Editing a minibinder against a bacterial rhodanese domain-containing protein

The target is a bacterial rhodanese domain-containing protein.

Target sequence: MYSTIDAETLKQKLDSNEKLHLVEVLAEKEFKRLHIPGAEHIQFGQIAGEAKKRFQKEDEIIVYCADTECSASPTAAKKLDDIGFTNVFDFVGGKKAWKEAGFPMEGEEA

Starting binder sequence: DLKKYISKKDMKKIMKDLMPAVDFGEDPEKAAKILKTKYPKAAKILLKKARKKNPKYKTLEEAKNDLAKVFSEVYNEVMQ

Predicted structure:
């Protein structure tokens, strides 16, 4: 089972310099438009193959997409859990919750 | 506007059916086959989008290696 995480907890983890992989699972164009500082980009259709190449099974991996209506990040989180990653989180509020909390964003529209 | 051609409901269903069955990066041929067989309207839209990037593509199978990128773009445009 993967876990969920909110914007405040994610902010605390990023501010504390914890070793983690923050991954936006939307299209590259959407990532370039606007993303959370420090995020990597892996589109959700490639998450299994790319994670096997880039991450260890015990790595903390936090996936996110646009908002609570977006199914890309929970789908990606479940896929990672199914293939044996043991420390997976879905940031369910996504970019919308992050922006609404007043936290910094990066990208062409930041 | 892709919303005129494929609904949010259809994209959610495709996502829920397809993502457990296949990874587009690891088995793009299987992904193309499932899309053509089960979601022919979506497959046509995906091919049209892929042909904008490479006009030489004639079939979704030929575009298989761009499929993950194209699917993510279509998903974003329909859902966001």
């Amino acid at each position: 089972m993967y876990s969920t995480i909110d914007a405040e907890t994610l902010k605390q983890k990023l501010d504390s310099n914890e070793k983690l992989h923050l991954v936006e699972v939307l299209a590259e164009k959407e990532f370039k438009r606007l993303h959370i500082p420090g995020a990597e980009h892996i589109q959700f259709g490639q998450i299994a193959g790319e994670a096997k190449k880039r991450f260890q099974k015990e790595d903390e991996i936090i996936v996110y997409c646009a908002d609570t209506e977006c199914s890309a990040s929970p789908t990606a989180a479940k896929k990672l859990d199914d293939i044996g990653f043991t420390n997976v989180f879905d940031f369910v509020g996504g970019k919308k919750a992050w922006k609404e909390a007043g936290f910094p964003m990066e990208g062409e529209e930041a | 506007d892709l919303k005129k051609y494929i609904s949010k409901k259809d994209m959610k269903k495709i996502m829920k059916d397809l993502m457990p069955a296949v990874d587009f990066g690891e088995d793009p041929e299987k992904a193309a086959k499932i899309l053509k067989t089960k979601y022919p309207k979506a497959a046509k839209i995906l091919l049209k989008k892929a042909r904008k990037k490479n006009p030489k593509y004639k079939t979704l199978e030929e575009a298989k290696n761009d499929l993950a990128k194209v699917f993510s773009e279509v998903y974003n445009e329909v859902m966001q």

All structures and outcomes here are computed predictions, not laboratory measurements.

Q: What happens when the binder changes aspartate 23 to tryptophan and glutamate 26 to glutamine in a loop, and serine 72 to histidine in helix 4?

A: These edits are expected to reduce affinity greatly. Originally, Asp23 hydrogen-bonds to the backbone of target Ala48, Glu26 forms a salt bridge with target Lys52, and Ser72 rests against target Ala27. The candidate cannot be placed reliably, perhaps because it loses both charges while adding bulk.

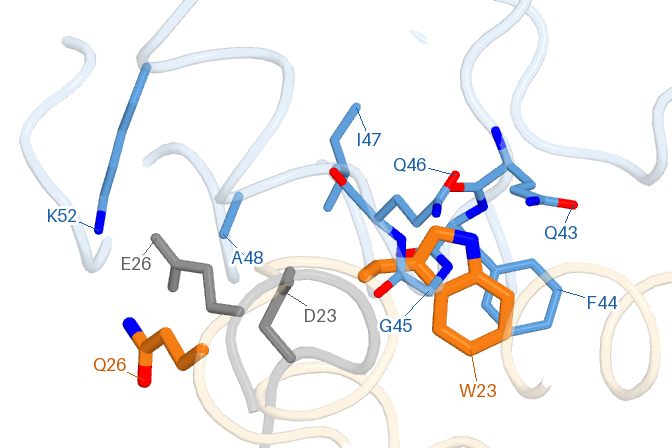
Aspartate 23 to tryptophan and glutamate 26 to glutamine are overlaid on the earlier pose, with old side chains gray, new ones orange, and target residues, including Ala48 and Lys52, blue. Each close-up shows one of several predicted models, with close polar atoms joined by dashes; the text goes by what most predictions agree on, which may be fewer bonds.

Q: What about methionine 15 to threonine in helix 1, with alanine 68 to glutamine and glutamate 73 to aspartate in helix 4?

A: Reduced affinity is expected. Met15 lies against target Phe44, Ala72 and Thr75, Ala68 meets target Gln46, and Glu73 grazes target Ala27. Threonine may be too short to replace methionine, though the new arrangement is uncertain and any of the edits could be responsible.

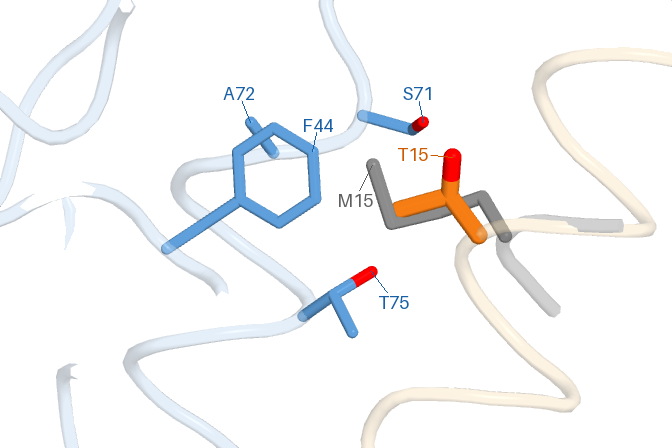
Methionine 15 to threonine appears beside target Phe44, Ala72 and Thr75.

Q: How does the loop take aspartate 23 to histidine, glycine 25 to asparagine and glutamate 26 to glutamine?

A: The combination is expected to reduce affinity sharply, and no dependable pose emerges. The acids facing target Ala48 and Lys52 are again removed, and replacing Gly25, which skims target Gly45 and Gln46, may restrict the loop's shape.

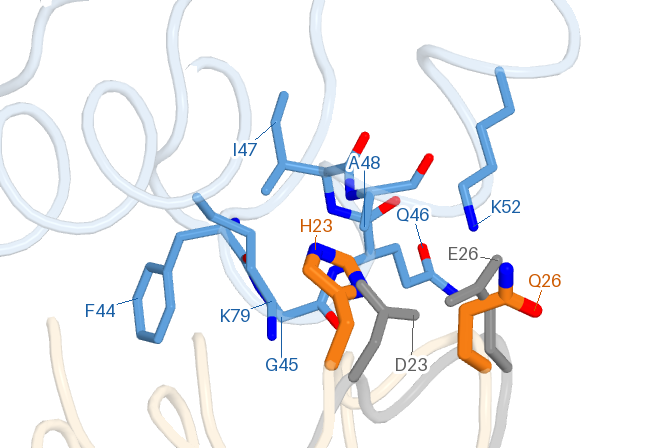
Aspartate 23 to histidine and glutamate 26 to glutamine are overlaid near target Ala48 and Lys52.

Q: And glutamate 26 to aspartate alone?

A: This too is expected to reduce affinity. The charge survives, but the shorter side chain may struggle to reach target Lys52, although the candidate's placement is too uncertain to confirm that.

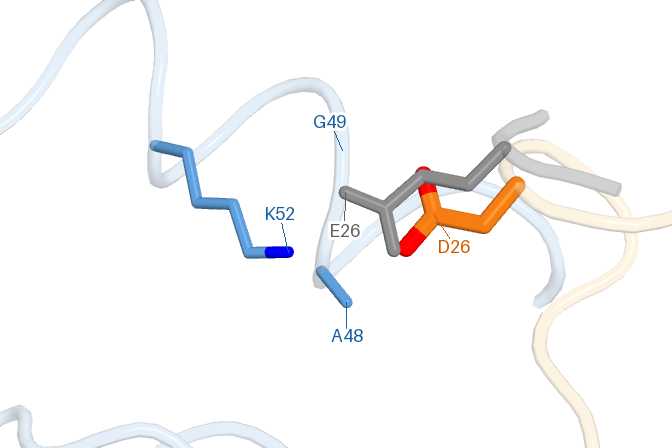
Glutamate 26 to aspartate is shown with target Gly49 and Lys52.

Q: What follows from methionine 19 to glycine in helix 1?

A: The edit is expected to reduce affinity, and it leaves the pose unresolved. Met19 covers target Phe44, Gly45 and Thr75, while its backbone hydrogen-bonds to target Lys79. Glycine has no side chain to bury and may also loosen the helix.

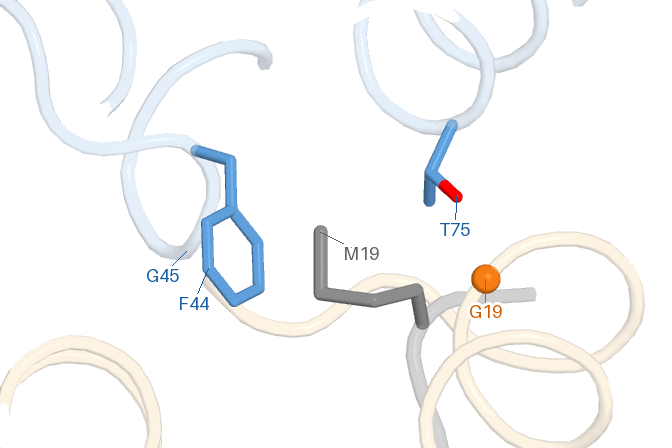
Methionine 19 to glycine appears near target Phe44, Gly45 and Thr75.

Q: How do phenylalanine 71 to leucine and glutamate 73 to aspartate in helix 4 fare with glutamine 80 to glutamate at the binder's end?

A: A large reduction in affinity is expected, with no clear docking arrangement. Leucine may poorly replace the aromatic contact between Phe71 and target Phe44. Gln80 only brushes target Ala66, but an acid there might repel target Asp67. These effects cannot be separated.

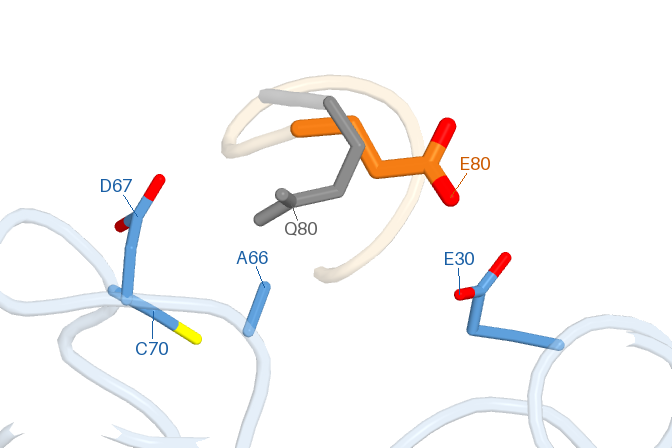
Glutamine 80 to glutamate is drawn with target Ala66 and Asp67.

Q: What if helix 4 changes alanine 68 to serine, serine 72 to asparagine and asparagine 76 to valine?

A: Together they are expected to reduce affinity. The original residues meet target Gln46, Ala27 and Leu26, respectively, and Asn76 hydrogen-bonds to the backbone of target Ala27. Valine's side chain cannot make that bond, but without a trustworthy pose the cause stays open.

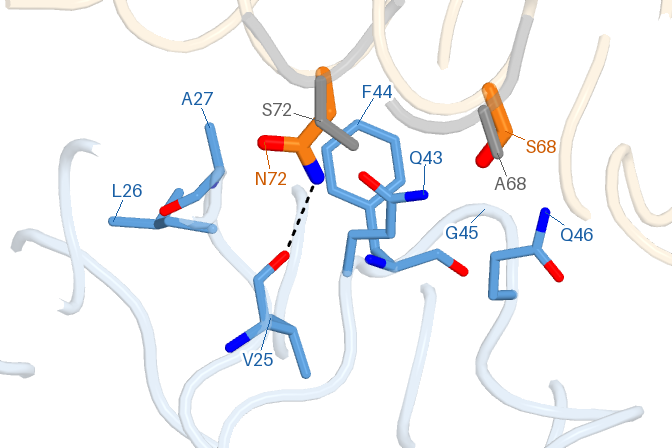
Serine 72 to asparagine and alanine 68 to serine appear with target Ala27, Gln43 and Gln46.

Q: What does alanine 68 to arginine do by itself?

A: It is expected to reduce affinity substantially. Small Ala68 sits against target Gln46, where a long, charged side chain may find no room. The arginine's own contacts cannot be assigned reliably.

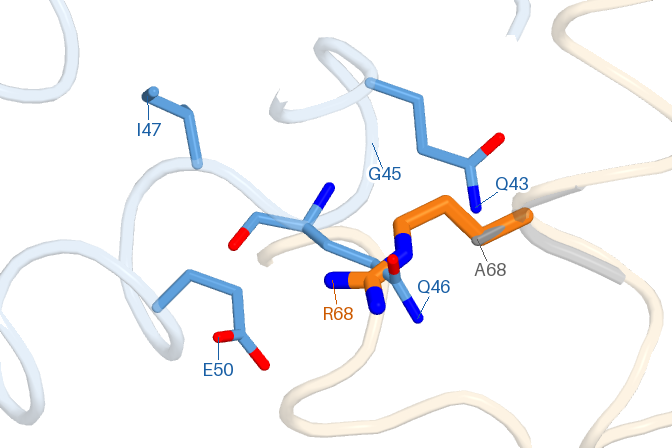
Alanine 68 to arginine is overlaid near target Gln43, Gln46 and Glu50.

Q: How about methionine 11 to alanine in helix 1, phenylalanine 24 to leucine in the loop and lysine 64 to tryptophan in helix 4?

A: Greatly reduced affinity is expected, and the pose is uncertain. Phe24 lies against target Gly45, and their backbones hydrogen-bond. Met11 and Lys64 have no consistent target partners, so changes to the binder's own fold may also contribute.

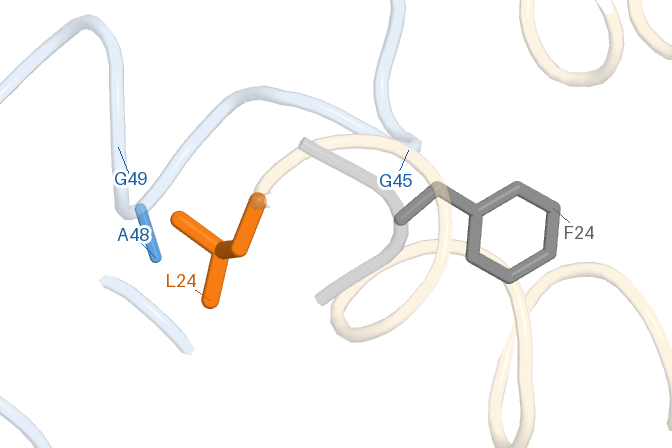
Phenylalanine 24 to leucine is overlaid beside target Gly45, Ala48 and Gly49.

Q: What comes of alanine 68 to asparagine?

A: It is expected to reduce affinity, and no firm placement emerges. As with arginine, crowding at target Gln46 is plausible, and the lesser penalty fits asparagine's smaller size.

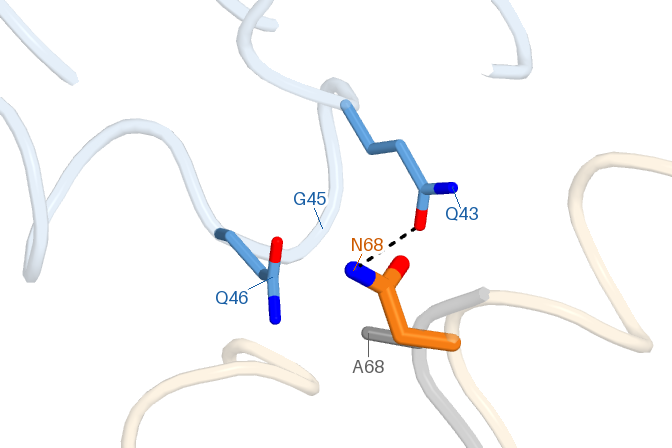
Alanine 68 to asparagine is shown with target Gln43, Gly45 and Gln46.

Q: What about glutamine 80 to tyrosine?

A: This edit is expected to enhance affinity and is carried forward. Where Gln80 hardly reaches target Ala66, Tyr80 lies against target Ala66 and Asp67 and hydrogen-bonds to the latter. A broad ring with a polar tip seems to suit this loop. Elsewhere, binder Gly25 gains a backbone hydrogen bond with target Gly45, while binder Tyr75 loses a hydrogen bond to target Ser71.

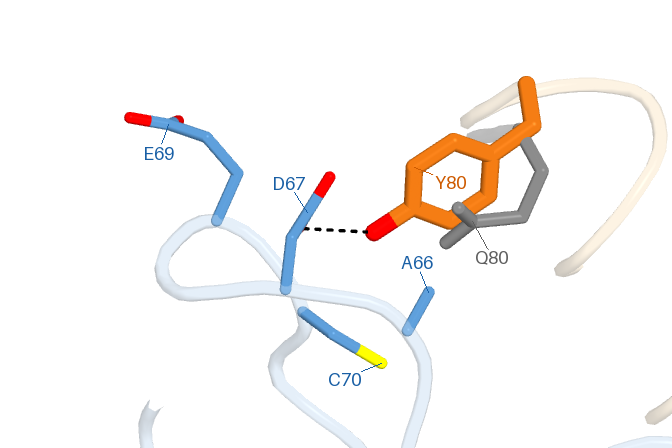
Glutamine 80 to tyrosine appears beside target Ala66 and Asp67.

Q: With Tyr80 in place, what does aspartate 23 to glutamine do?

A: Against the best design so far, it is expected to reduce affinity severely. Asp23 hydrogen-bonds to the backbone of target Ala48, near the start of a helix, where exposed amide groups often welcome a short acid. Longer, neutral glutamine probably fits less well, though its position is unresolved.

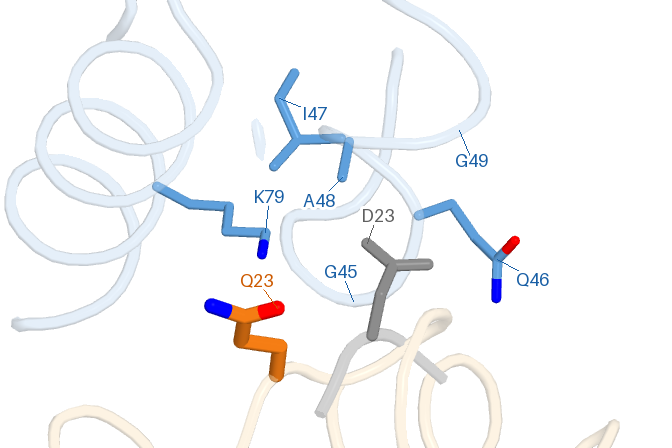
Aspartate 23 to glutamine is drawn with target Gln46, Ala48 and Gly49.

Q: How do glycine 25 to glutamine, serine 72 to phenylalanine and glutamate 73 to valine fare?

A: They are expected to reduce affinity steeply, leaving no credible pose. In the best design so far, Gly25 bonds to the backbone of target Gly45, and Ser72 touches target Ala27 and hydrogen-bonds to target Gln43. Phenylalanine may overfill that space, but its effect is not isolated.

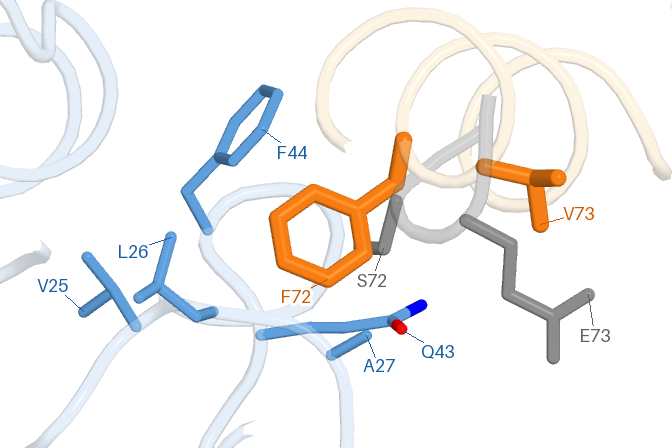
Serine 72 to phenylalanine and glutamate 73 to valine appear near target Ala27 and Gln43.

Q: What happens with lysine 69 to glutamate in helix 4?

A: Enhanced affinity is expected, so the edit joins Tyr80. Lys69 only grazes target Glu28 and Gln43, whereas binder Glu69 hydrogen-bonds to that glutamine and to the backbone of Glu28. These bonds may outweigh both the nearby negative charge of Glu28 and a lost salt bridge between binder Lys12 and the target's own Glu69.

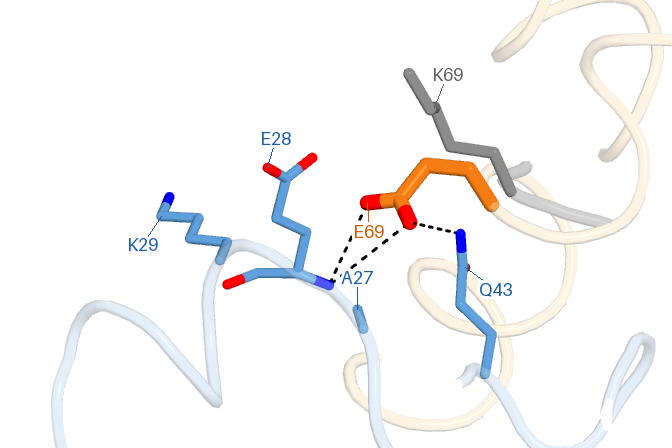
Lysine 69 to glutamate is shown with target Glu28 and Gln43.

Q: What about aspartate 23 to methionine, phenylalanine 24 to tyrosine and alanine 68 to leucine?

A: This set is expected to reduce affinity greatly, and the binder shifts. Asp23's hydrogen bonds to the backbone of target Ala48 and Gly49 disappear, as does Phe24's to target Gly45, and both replacements merely brush the area around target Lys79. Leu68 meets target Gly45, while binder Met19 leaves target Phe44. The loop appears to lose its anchor.

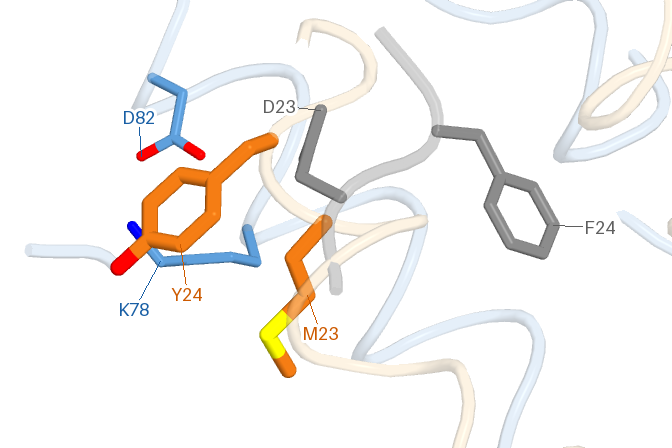
Aspartate 23 to methionine and phenylalanine 24 to tyrosine are overlaid near target Lys78 and Asp82.

Q: What follows from isoleucine 14 to leucine and alanine 21 to aspartate in helix 1, with asparagine 76 to valine?

A: The candidate is expected to enhance affinity, and all three edits stay. Positions 14 and 21 have no consistent target contact, and position 76 meets target Glu30 both before and after, so their contacts do not explain the gain. Elsewhere, binder Lys12 regains its salt bridge, Met15 reaches target Ala72 and Tyr75 meets target Leu26, suggesting a subtle resettling.

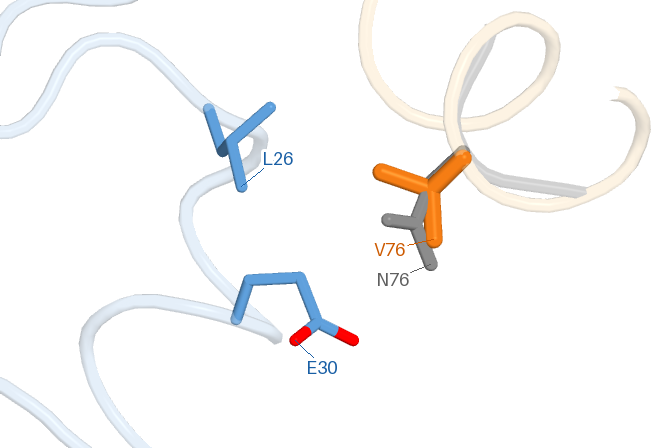
Asparagine 76 to valine appears with target Leu26 and Glu30.

This last candidate is the best overall and is expected to have greatly enhanced affinity over the start. It carries isoleucine 14 to leucine, alanine 21 to aspartate, lysine 69 to glutamate, asparagine 76 to valine and glutamine 80 to tyrosine.

Final binder sequence: DLKKYISKKDMKKLMKDLMPDVDFGEDPEKAAKILKTKYPKAAKILLKKARKKNPKYKTLEEAKNDLAEVFSEVYVEVMY

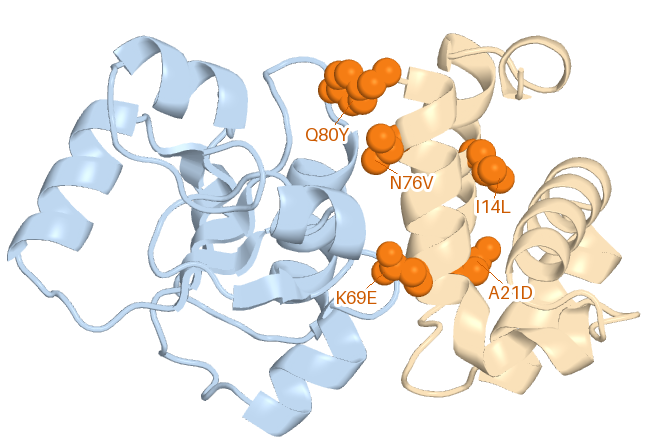
The final complex shows the target in pale blue and the binder in pale orange, with side chains that differ from the start as orange spheres.

The predictions favor a binder that surrounds target Phe44 with large hydrophobic or aromatic side chains, here Met15, Met19, Phe71 and Tyr75. In the binder's loop, they favor a short acid at 23 for the backbone of target Ala48 and Gly49, Phe24 against target Gly45, and a longer acid at 26 to reach target Lys52.

Along helix 4 and beyond, they favor a small residue at 68 and probably at 72, glutamate at 69 near target Gln43, and tyrosine at 80 for target Ala66 and Asp67. They argue against removing the loop's acids, shortening Glu26, stripping away Met19's side chain or crowding position 68.